Substitutions in an antibody Fv against a DUF3168 protein

The target is a DUF3168 domain-containing protein from Pseudomonadota.

Target sequence: MSFESDLSTLLKTICVRTFPDVAPSGTAAPFIAWQGLGGVTLRALDNTPADKRNTYMQVAVYSLTRAESLTKIRAAEDAICASAAWIARPMGEPITTYEDDTKLYGAIQRFSIWAAR

Starting antibody, with VH and VL each numbered sequentially: VH: QVQLQQSGPRLVRPSQTLSLTCAISGDSVSNVYAAWSWIRQSPSRGLEWLGRTYYINKWENDYAVSVKSRITVNPDTSRNQFTLQLNSVTPEDTALYYCARILLDSPPSEGDPTDYWGQGTLVTVSS VL: QSALTQPASVSGSPGQSITISCTGTSSGVRYLIYVNWYQQHPDKAPKVLLYEVSKRASGVSSRFSGSKSGNTASLTISGLQAEDQADYHCSSLANGDTWVFGGGTKLTVL

Backbone model:
Amino acid sequence: MSFESDLSTLLKTICVRTFPDVAPSGTAAPFIAWQGLGGVTLRALDNTPADKRNTYMQVAVYSLTRAESLTKIRAAEDAICASAAWIARPMGEPITTYEDDTKLYGAIQRFSIWAAR
Amino acid sequence: QVQLQQSGPRLVRPSQTLSLTCAISGDSVSNVYAAWSWIRQSPSRGLEWLGRTYYINKWENDYAVSVKSRITVNPDTSRNQFTLQLNSVTPEDTALYYCARILLDSPPSEGDPTDYWGQGTLVTVSS
Amino acid sequence: QSALTQPASVSGSPGQSITISCTGTSSGVRYLIYVNWYQQHPDKAPKVLLYEVSKRASGVSSRFSGSKSGNTASLTISGLQAEDQADYHCSSLANGDTWVFGGGTKLTVL
């Protein structure tokens, strides 16, 4: 199972409408989009790769209400950080947004995740 | 008012396929906020969620691991209903079967029910 | 074995408060956003009392309340009445977007 597949499965327990990168146009709220943002490449002093890979992961929850977007992003944080499949830490509190043309509230949070290569 | 009406046989022989139908009134099977679910209940297992169908860009299915190899849940948009098929039944599949509409998320309005359940169909699997 | 554990039975006297617990597995993947509580009288379909841990379904008395702490959700019934004698089930979403039910709790009103 890939790290992305495991992350997608975990996020679907929070919101069944979970998509990589971007939700298709017209997707009913609430939904989650997750996206890799790179990460830190770590090598030992002898230039061999570490046994784990770091990925910065952005998770965005969009909903019809601000409260639901925050509830779901906080649940996502708890689930991501509690998972035994990796080691994860949030890179800050969620950023909140409002998308005027879709009337959706967003909550966006980034995570530094270390998983097996 | 959403109502779910079940139909189907009460007796099924071992190794045959159990087929049940749930007709929907007061809502559409294509409602993008809803999941159309089957649950069964027996004295030995209590309530057991079997699976659901729902629409997100396409029709999706989720099935319980215990029955995943034998179960199919299908929508029927032309008749506004959904069905359960459970293949290769054994006496262990004897149970009271419910269909239900269960919202995928919070109700969009406070006061809207999250769940509507059918009346139940007792299915006996016996020679 | 169910992924959600409930006590098999609880009892209380009219007017008392009782609490029924529902504890999830410690797999670390799924926790308690979508905990529903159902009441089921004999020969009836389950009726939803609470959804999303603590939100009451339409028409449900404020005597029914819900909470969670860590990996345990709780249903509390205050002012216990004879009509509350029933089976109570919790449910939640598990890994992979599947629903699970707890084993159920029989409430006896003495």
């Amino acid at each position: 199972m890939s790290f992305e597949s495991d992350l997608s499965t975990l996020l679907k327990t929070i919101c069944v409408r979970t998509f990589p990168d971007v939700a298709p146009s017209g997707t009913a709220a609430p939904f989650i989009a997750w996206q890799g943002l790179g990460g830190v490449t770590l090598r030992a002093l002898d230039n061999t790769p570490a046994d784990k890979r770091n990925t910065y992961m952005q998770v965005a929850v969009y909903s019809l209400t601000r409260a639901e977007s925050l509830t779901k992003i906080r649940a996502a944080e708890d689930a991501i950080c509690a998972s035994a499949a990796w080691i994860a830490r949030p890179m800050g509190e969620p950023i909140t947004t409002y998308e005027d043309d879709t009337k959706l509230y967003g909550a966006i949070q980034r995570f530094s995740i270390w998983a097996a290569r | 008012q959403v109502q779910l009406q079940q139909s189907g046989p009460r007796l099924v022989r071992p190794s045959q396929t159990l087929s049940l139908t749930c007709a929907i009134s007061g809502d559409s099977v294509s409602n993008v906020y809803a999941a159309w679910s089957w649950i069964r209940q027996s004295p030995s297992r209590g309530l057991e969620w079997l699976g659901r169908t729902y629409y997100i860009n396409k029709w999706e299915n989720d099935y319980a691991v215990s029955v995943k190899s034998r179960i199919t849940v299908n929508p029927d948009t032309s008749r506004n209903q959904f069905t359960l098929q459970l293949n290769s039944v054994t006496p262990e599949d004897t149970a009271l079967y419910y269909c239900a509409r269960i919202l995928l998320d919070s109700p969009p309005s406070e006061g809207d029910p999250t769940d509507y359940w059918g009346q139940g169909t007792l299915v006996t699997v016996s020679s | 074995q169910s992924a959600l554990t409930q006590p098999a039975s609880v009892s209380g006297s009219p007017g008392q408060s009782i609490t029924i617990s529902c504890t999830g597995t410690s797999s670390g993947v799924r926790y308690l956003i979508y905990v529903n509580w159902y009441q089921q009288h004999p020969d009836k379909a389950p009726k939803v009392l609470l959804y999303e841990v603590s939100k009451r379904a339409s028409g449900v008395s404020s005597r029914f309340s819900g909470s969670k702490s860590g990996n345990t959700a709780s249903l509390t019934i205050s002012g216990l009445q004879a009509e509350d004698q029933a089976d109570y089930h919790c449910s939640s979403l598990a890994n992979g977007d599947t629903w699970v039910f707890g084993g159920g709790t029989k409430l006896t009103v003495l």

All structures here are computed rather than measured, so every effect on binding is a prediction.

1. VH N57 rests against target P24, so what does VH N57Y do? The variant is inferior to the starting design by the score. It has no reliable modelled position on the target, perhaps because a tyrosine ring is too bulky beside this target loop.

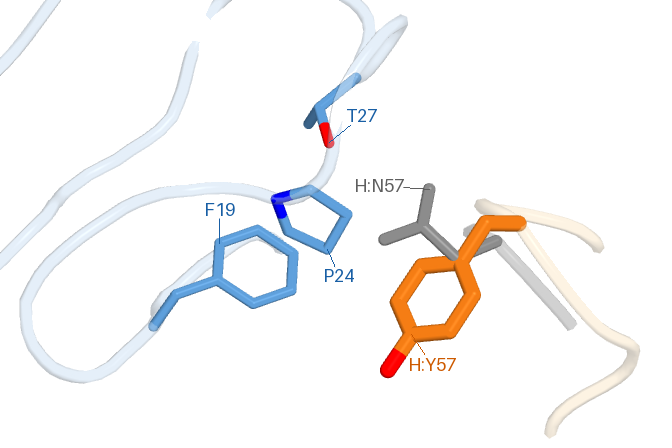
VH N57Y near target F19, P24 and T27, with the old side chain gray, the new one orange and target residues blue. Here and below, any dashes link polar atoms that lie close in one sampled model; the text goes by what most predictions agree on, which may be fewer bonds.

2. What happens when VH N57G, at the contact with target P24, joins VL I33G, whose isoleucine touches target I14 and A75? The pair is predicted to be strongly deleterious. The binding arrangement becomes uncertain. Glycine removes both side chains and may loosen both antibody loops, but the two effects cannot be separated.

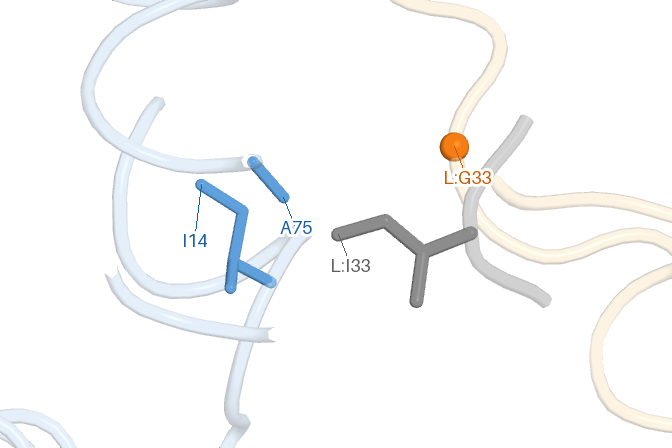
VL I33G near target I14 and A75, with the variant laid onto the earlier design's pose.

3. VH N57 touches target P24, VL Y31 lies against target A82, and VL G96 grazes target T9 and T13. How do VH N57G, VL Y31R and VL G96K fare together? By the score, they are far inferior to the start. No convincing complex is modelled. Losing an aromatic contact and adding two long, positive side chains may suit the target's helices poorly, though the glycine could also be responsible.

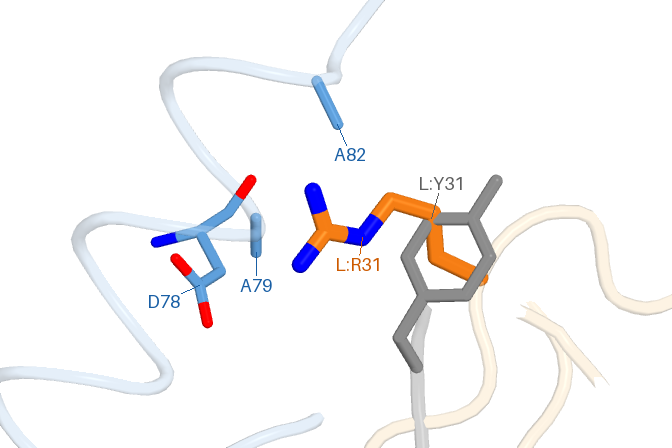
VL Y31R near target D78, A79 and A82, overlaid on the earlier design's pose.

4. VH D105 forms salt bridges with target R17 and K72, touches P30 and sits near the like-charged E68. VH Y33 meets target A28, while VH R52 and VL L93 brush target V16 and T13, respectively. What follows from VH Y33H, R52K and D105L with VL L93Q? The prediction is strongly deleterious, and the start remains the best design so far. The variant cannot be placed reliably. Leucine's inability to form salt bridges is a plausible cause, although four substitutions arrive together.

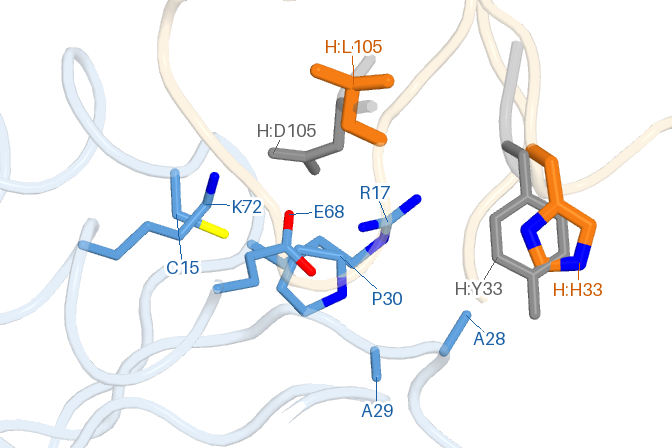
VH D105L and Y33H near target R17, A28, P30, E68 and K72, overlaid on the earlier design's pose.

5. VH Y54 lies against target V16, and VL D97 has no lasting contact with the target. What do VH Y54F and VL D97S bring? This variant is superior by the score and becomes the best design so far. Phenylalanine keeps the V16 contact, suggesting that the ring suffices there, while VL I33 loses touch with target A75. These contacts do not explain the gain, and neither substitution can claim it alone.

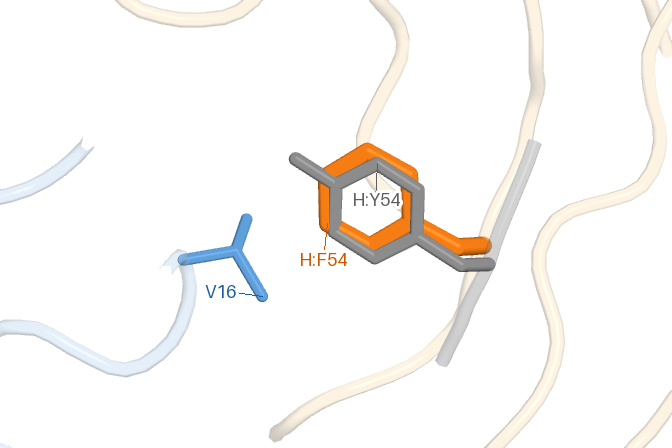
VH Y54F beside target V16.

6. With VL Y31 now resting on target A79 and A82, what is the effect of VL Y31K? It is predicted to be strongly deleterious and is dropped. The antibody no longer has a dependable modelled position. A flexible, charged lysine probably covers these small helical alanines less well than a flat ring does.

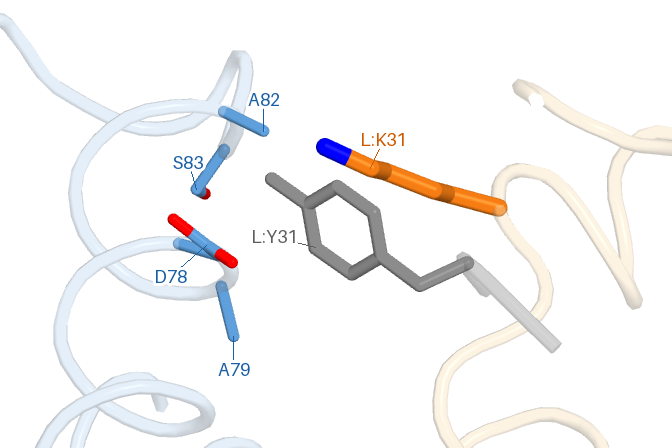
VL Y31K near target D78, A79, A82 and S83.

7. VL A94 makes no consistent contact with the target, so how does VL A94V compare? It is superior by the score and is carried forward. Valine makes no such contact either, but VL I33 gains contacts with target T13 and A79, and VL Y34 loses its hydrogen bonds to target K72 and the I14 backbone. The benefit may be indirect, through a shift in the VL loops.

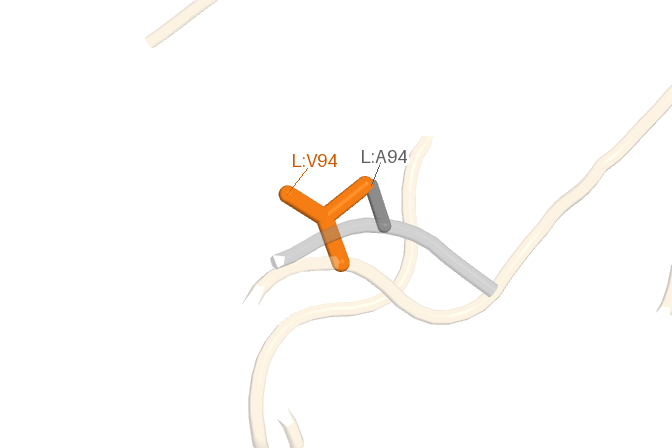
VL A94V, with no target residue close enough to be drawn.

8. VH V32 hydrogen-bonds through its backbone to target R17, VH F54 touches target V16, VL Y34 touches target I14, and VL G28 has no regular target partner. What comes of VH V32T and F54Y with VL G28D and Y34K? The set is predicted to be beneficial, and all four are kept, restoring tyrosine at VH 54. Both VH positions retain their contacts, and VL D28 gains none. VL K34 still touches target I14 and adds a hydrogen bond to its backbone. VH Y33 leaves target A28 to lie against R17 and hydrogen-bond to the A29 backbone. The added bonds may account for the gain, but no substitution is isolated.

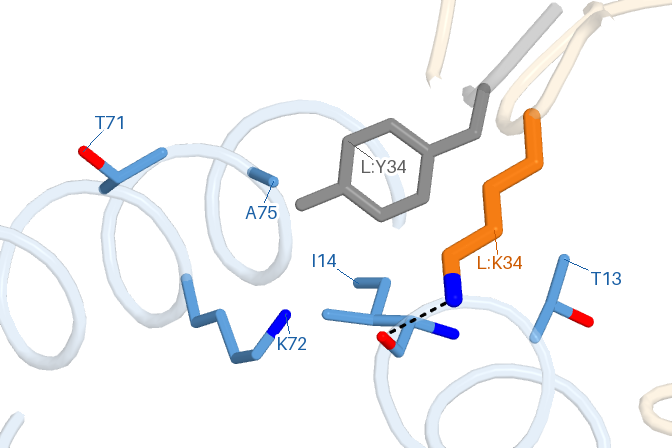
VL Y34K among target T13, I14, T71, K72 and A75.

9. VH L104 sits against target V16, while VH D105 pairs with target R17 and K72 and touches P30. What do VH L104V and D105T do? The result is far inferior to the best design so far by the score. Its position on the target is unresolved. Threonine lacks the charge for salt bridges, as leucine does in variant 4, and the shorter valine may also reach V16 poorly.

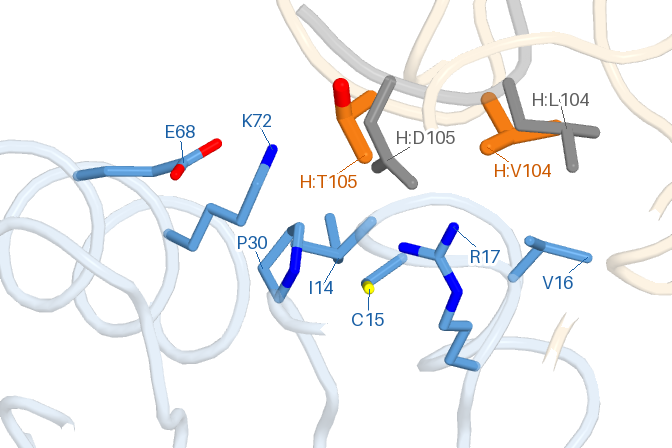
VH D105T and L104V near target V16, R17, P30, E68 and K72.

10. VL L32 has no persistent target contact, so what is the effect of VL L32F? It is predicted to be roughly neutral and is not kept. Phenylalanine finds no partner either, which may explain the tolerance. VL I33 loses its contact with target A79, and VL K34 its packing against target I14, at no evident cost.

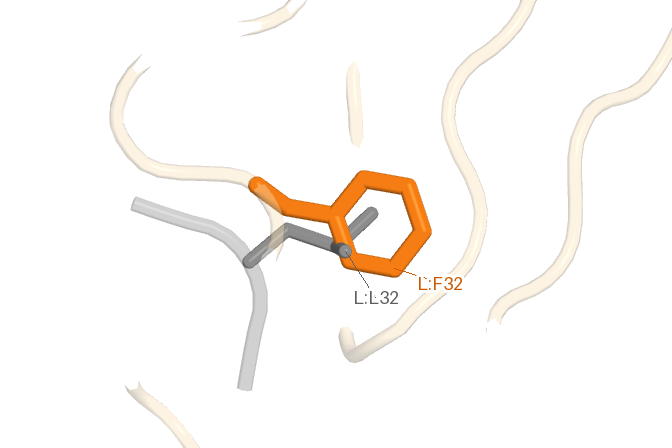
VL L32F, with no target residue near enough to appear.

11. VH L104 touches target V16, whereas VH S109 and G111 make no sustained target contact. How do VH L104M, S109Y and G111E fare? Together they are predicted to be beneficial, giving a new best design so far. Methionine stays against V16, the other two still lack target partners, and VH D105 comes close to the like-charged target E68. A flexible methionine might fit V16 better, but the contacts offer no clear explanation.

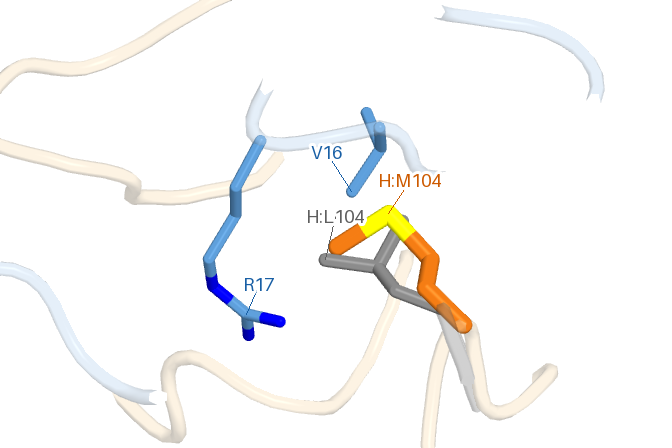
VH L104M beside target V16 and R17.

12. VH M104 meets target V16, VH P108 meets target L64, VL Y31 covers target D78, A79 and A82, and VL L93 meets target T13. What happens with VH M104L and P108E plus VL Y31F and L93R? The variant is far inferior by the score and is discarded. VH L104 keeps the V16 contact, but VH E108 loses L64 and lies near the negative target E68. VL F31 retains only A79, and VL R93 merely skims target K12, T13 and V16. Elsewhere, VH Y33 and Y109 reach target A28 and L64, respectively, while VL I33 loses target A79. Charge repulsion and looser packing on the helices are plausible causes.

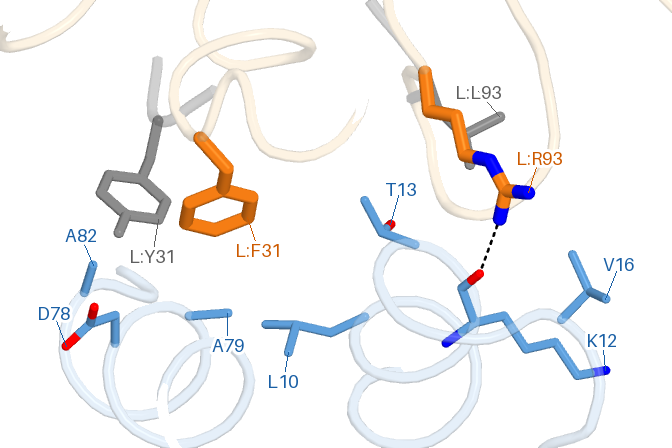
VL Y31F and L93R near target K12, T13, V16, D78, A79 and A82.

13. VL N95 makes only glancing contact with target T9 and T13, so what does VL N95M do? It is predicted to be deleterious and is not adopted. Methionine reaches target L10, but VL Y31 loses its contact with target D78. The new hydrophobic contact may come at the price of a poorer fit nearby.

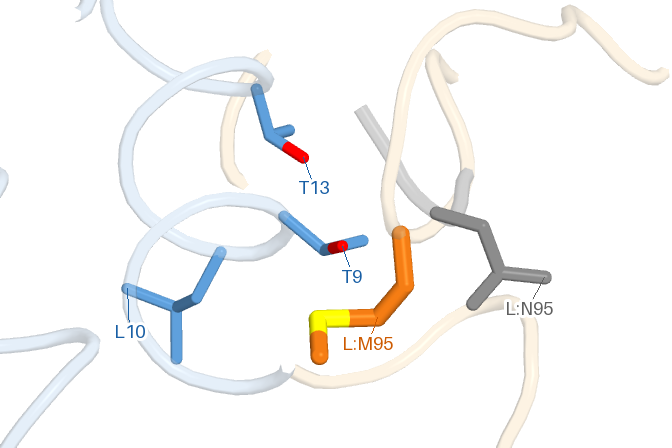
VL N95M near target T9, L10 and T13.

14. VH N57 touches target P24 and hydrogen-bonds to T27, VL Y31 covers target D78, A79 and A82, and VL N95 brushes target T9 and T13. What comes of VH N57G with VL Y31E and N95D? By the score, the combination is far inferior to the best design so far. No trustworthy binding arrangement emerges. Glycine cannot supply asparagine's side-chain contacts, and glutamate would replace a ring with a negative charge near target D78. Either could contribute, as could the new aspartate.

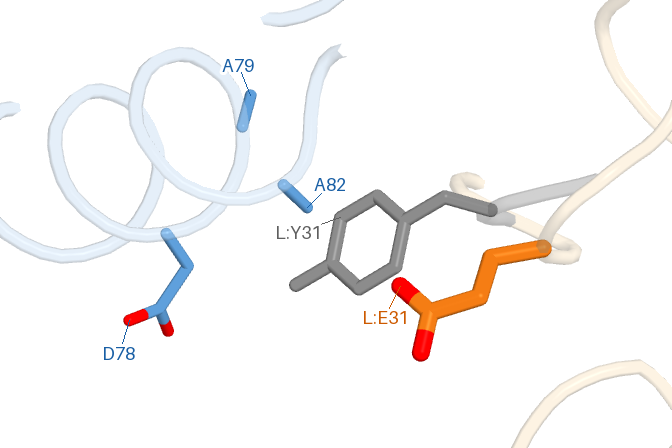
VL Y31E near target D78, A79 and A82.

15. What does VL Y31F do alone, where tyrosine covers target D78, A79 and A82? It is predicted to be about neutral, so tyrosine stays. Phenylalanine keeps the same contacts, suggesting that the ring matters more than the hydroxyl. This substitution alone is therefore unlikely to explain the large loss in variant 12.

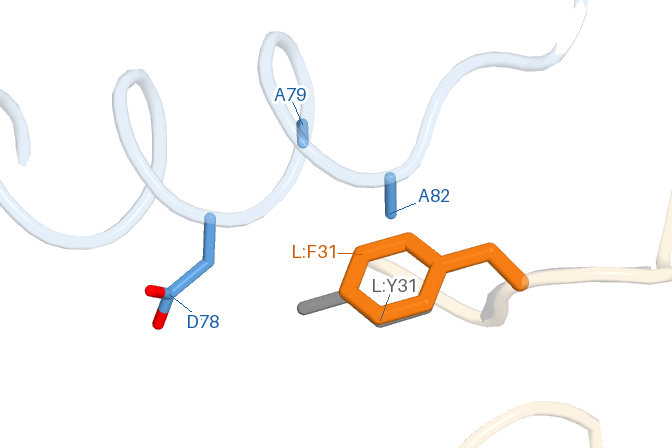
VL Y31F beside target D78, A79 and A82.

The best design overall is variant 11, which is far superior to the start by the score and has a confidently predicted interface. It carries VH V32T, L104M, S109Y and G111E, with VL G28D, Y34K, A94V and D97S.

Final sequence: VH: QVQLQQSGPRLVRPSQTLSLTCAISGDSVSNTYAAWSWIRQSPSRGLEWLGRTYYINKWENDYAVSVKSRITVNPDTSRNQFTLQLNSVTPEDTALYYCARILMDSPPYEEDPTDYWGQGTLVTVSS VL: QSALTQPASVSGSPGQSITISCTGTSSDVRYLIKVNWYQQHPDKAPKVLLYEVSKRASGVSSRFSGSKSGNTASLTISGLQAEDQADYHCSSLVNGSTWVFGGGTKLTVL

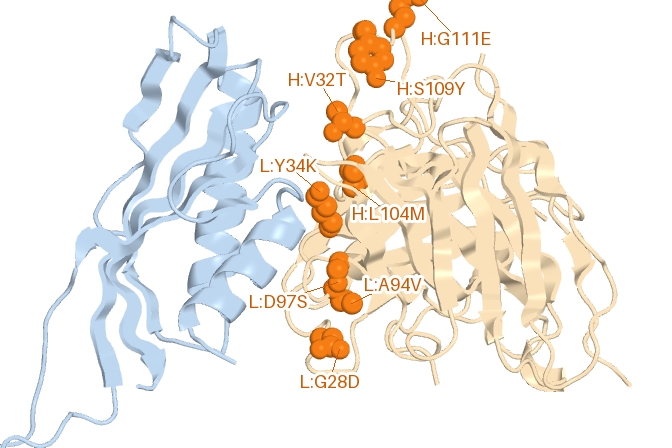
The final complex, with the target pale blue, the antibody pale orange and side chains that differ from the start as orange spheres.

Against this target, the predictions most clearly favor an aromatic ring at VL 31, covering target D78, A79 and A82. They also favor aspartate at VH 105, which in the final model forms a salt bridge with target R17, and asparagine at VH 57, beside target P24 and T27. The case for aspartate is less direct, since it is only replaced alongside other substitutions.

Around these positions, the favored design places an aromatic VH 54 and a long hydrophobic VH 104 against target V16. VH I56 and the VH T32 backbone meet target R17, and VH P108 meets target L64. Hydrophobic VL I33 and L93 lie against target T13, which also hydrogen-bonds to the VL G96 backbone, while VL K34 bonds to the target I14 backbone.

The predictions disfavor lysine at VL 31, tyrosine at VH 57 and methionine at VL 95. On evidence from combined substitutions only, they also argue against other charges at VL 31, glycine at VH 57 or VL 33, an uncharged VH 105, and glutamate at VH 108 together with arginine at VL 93.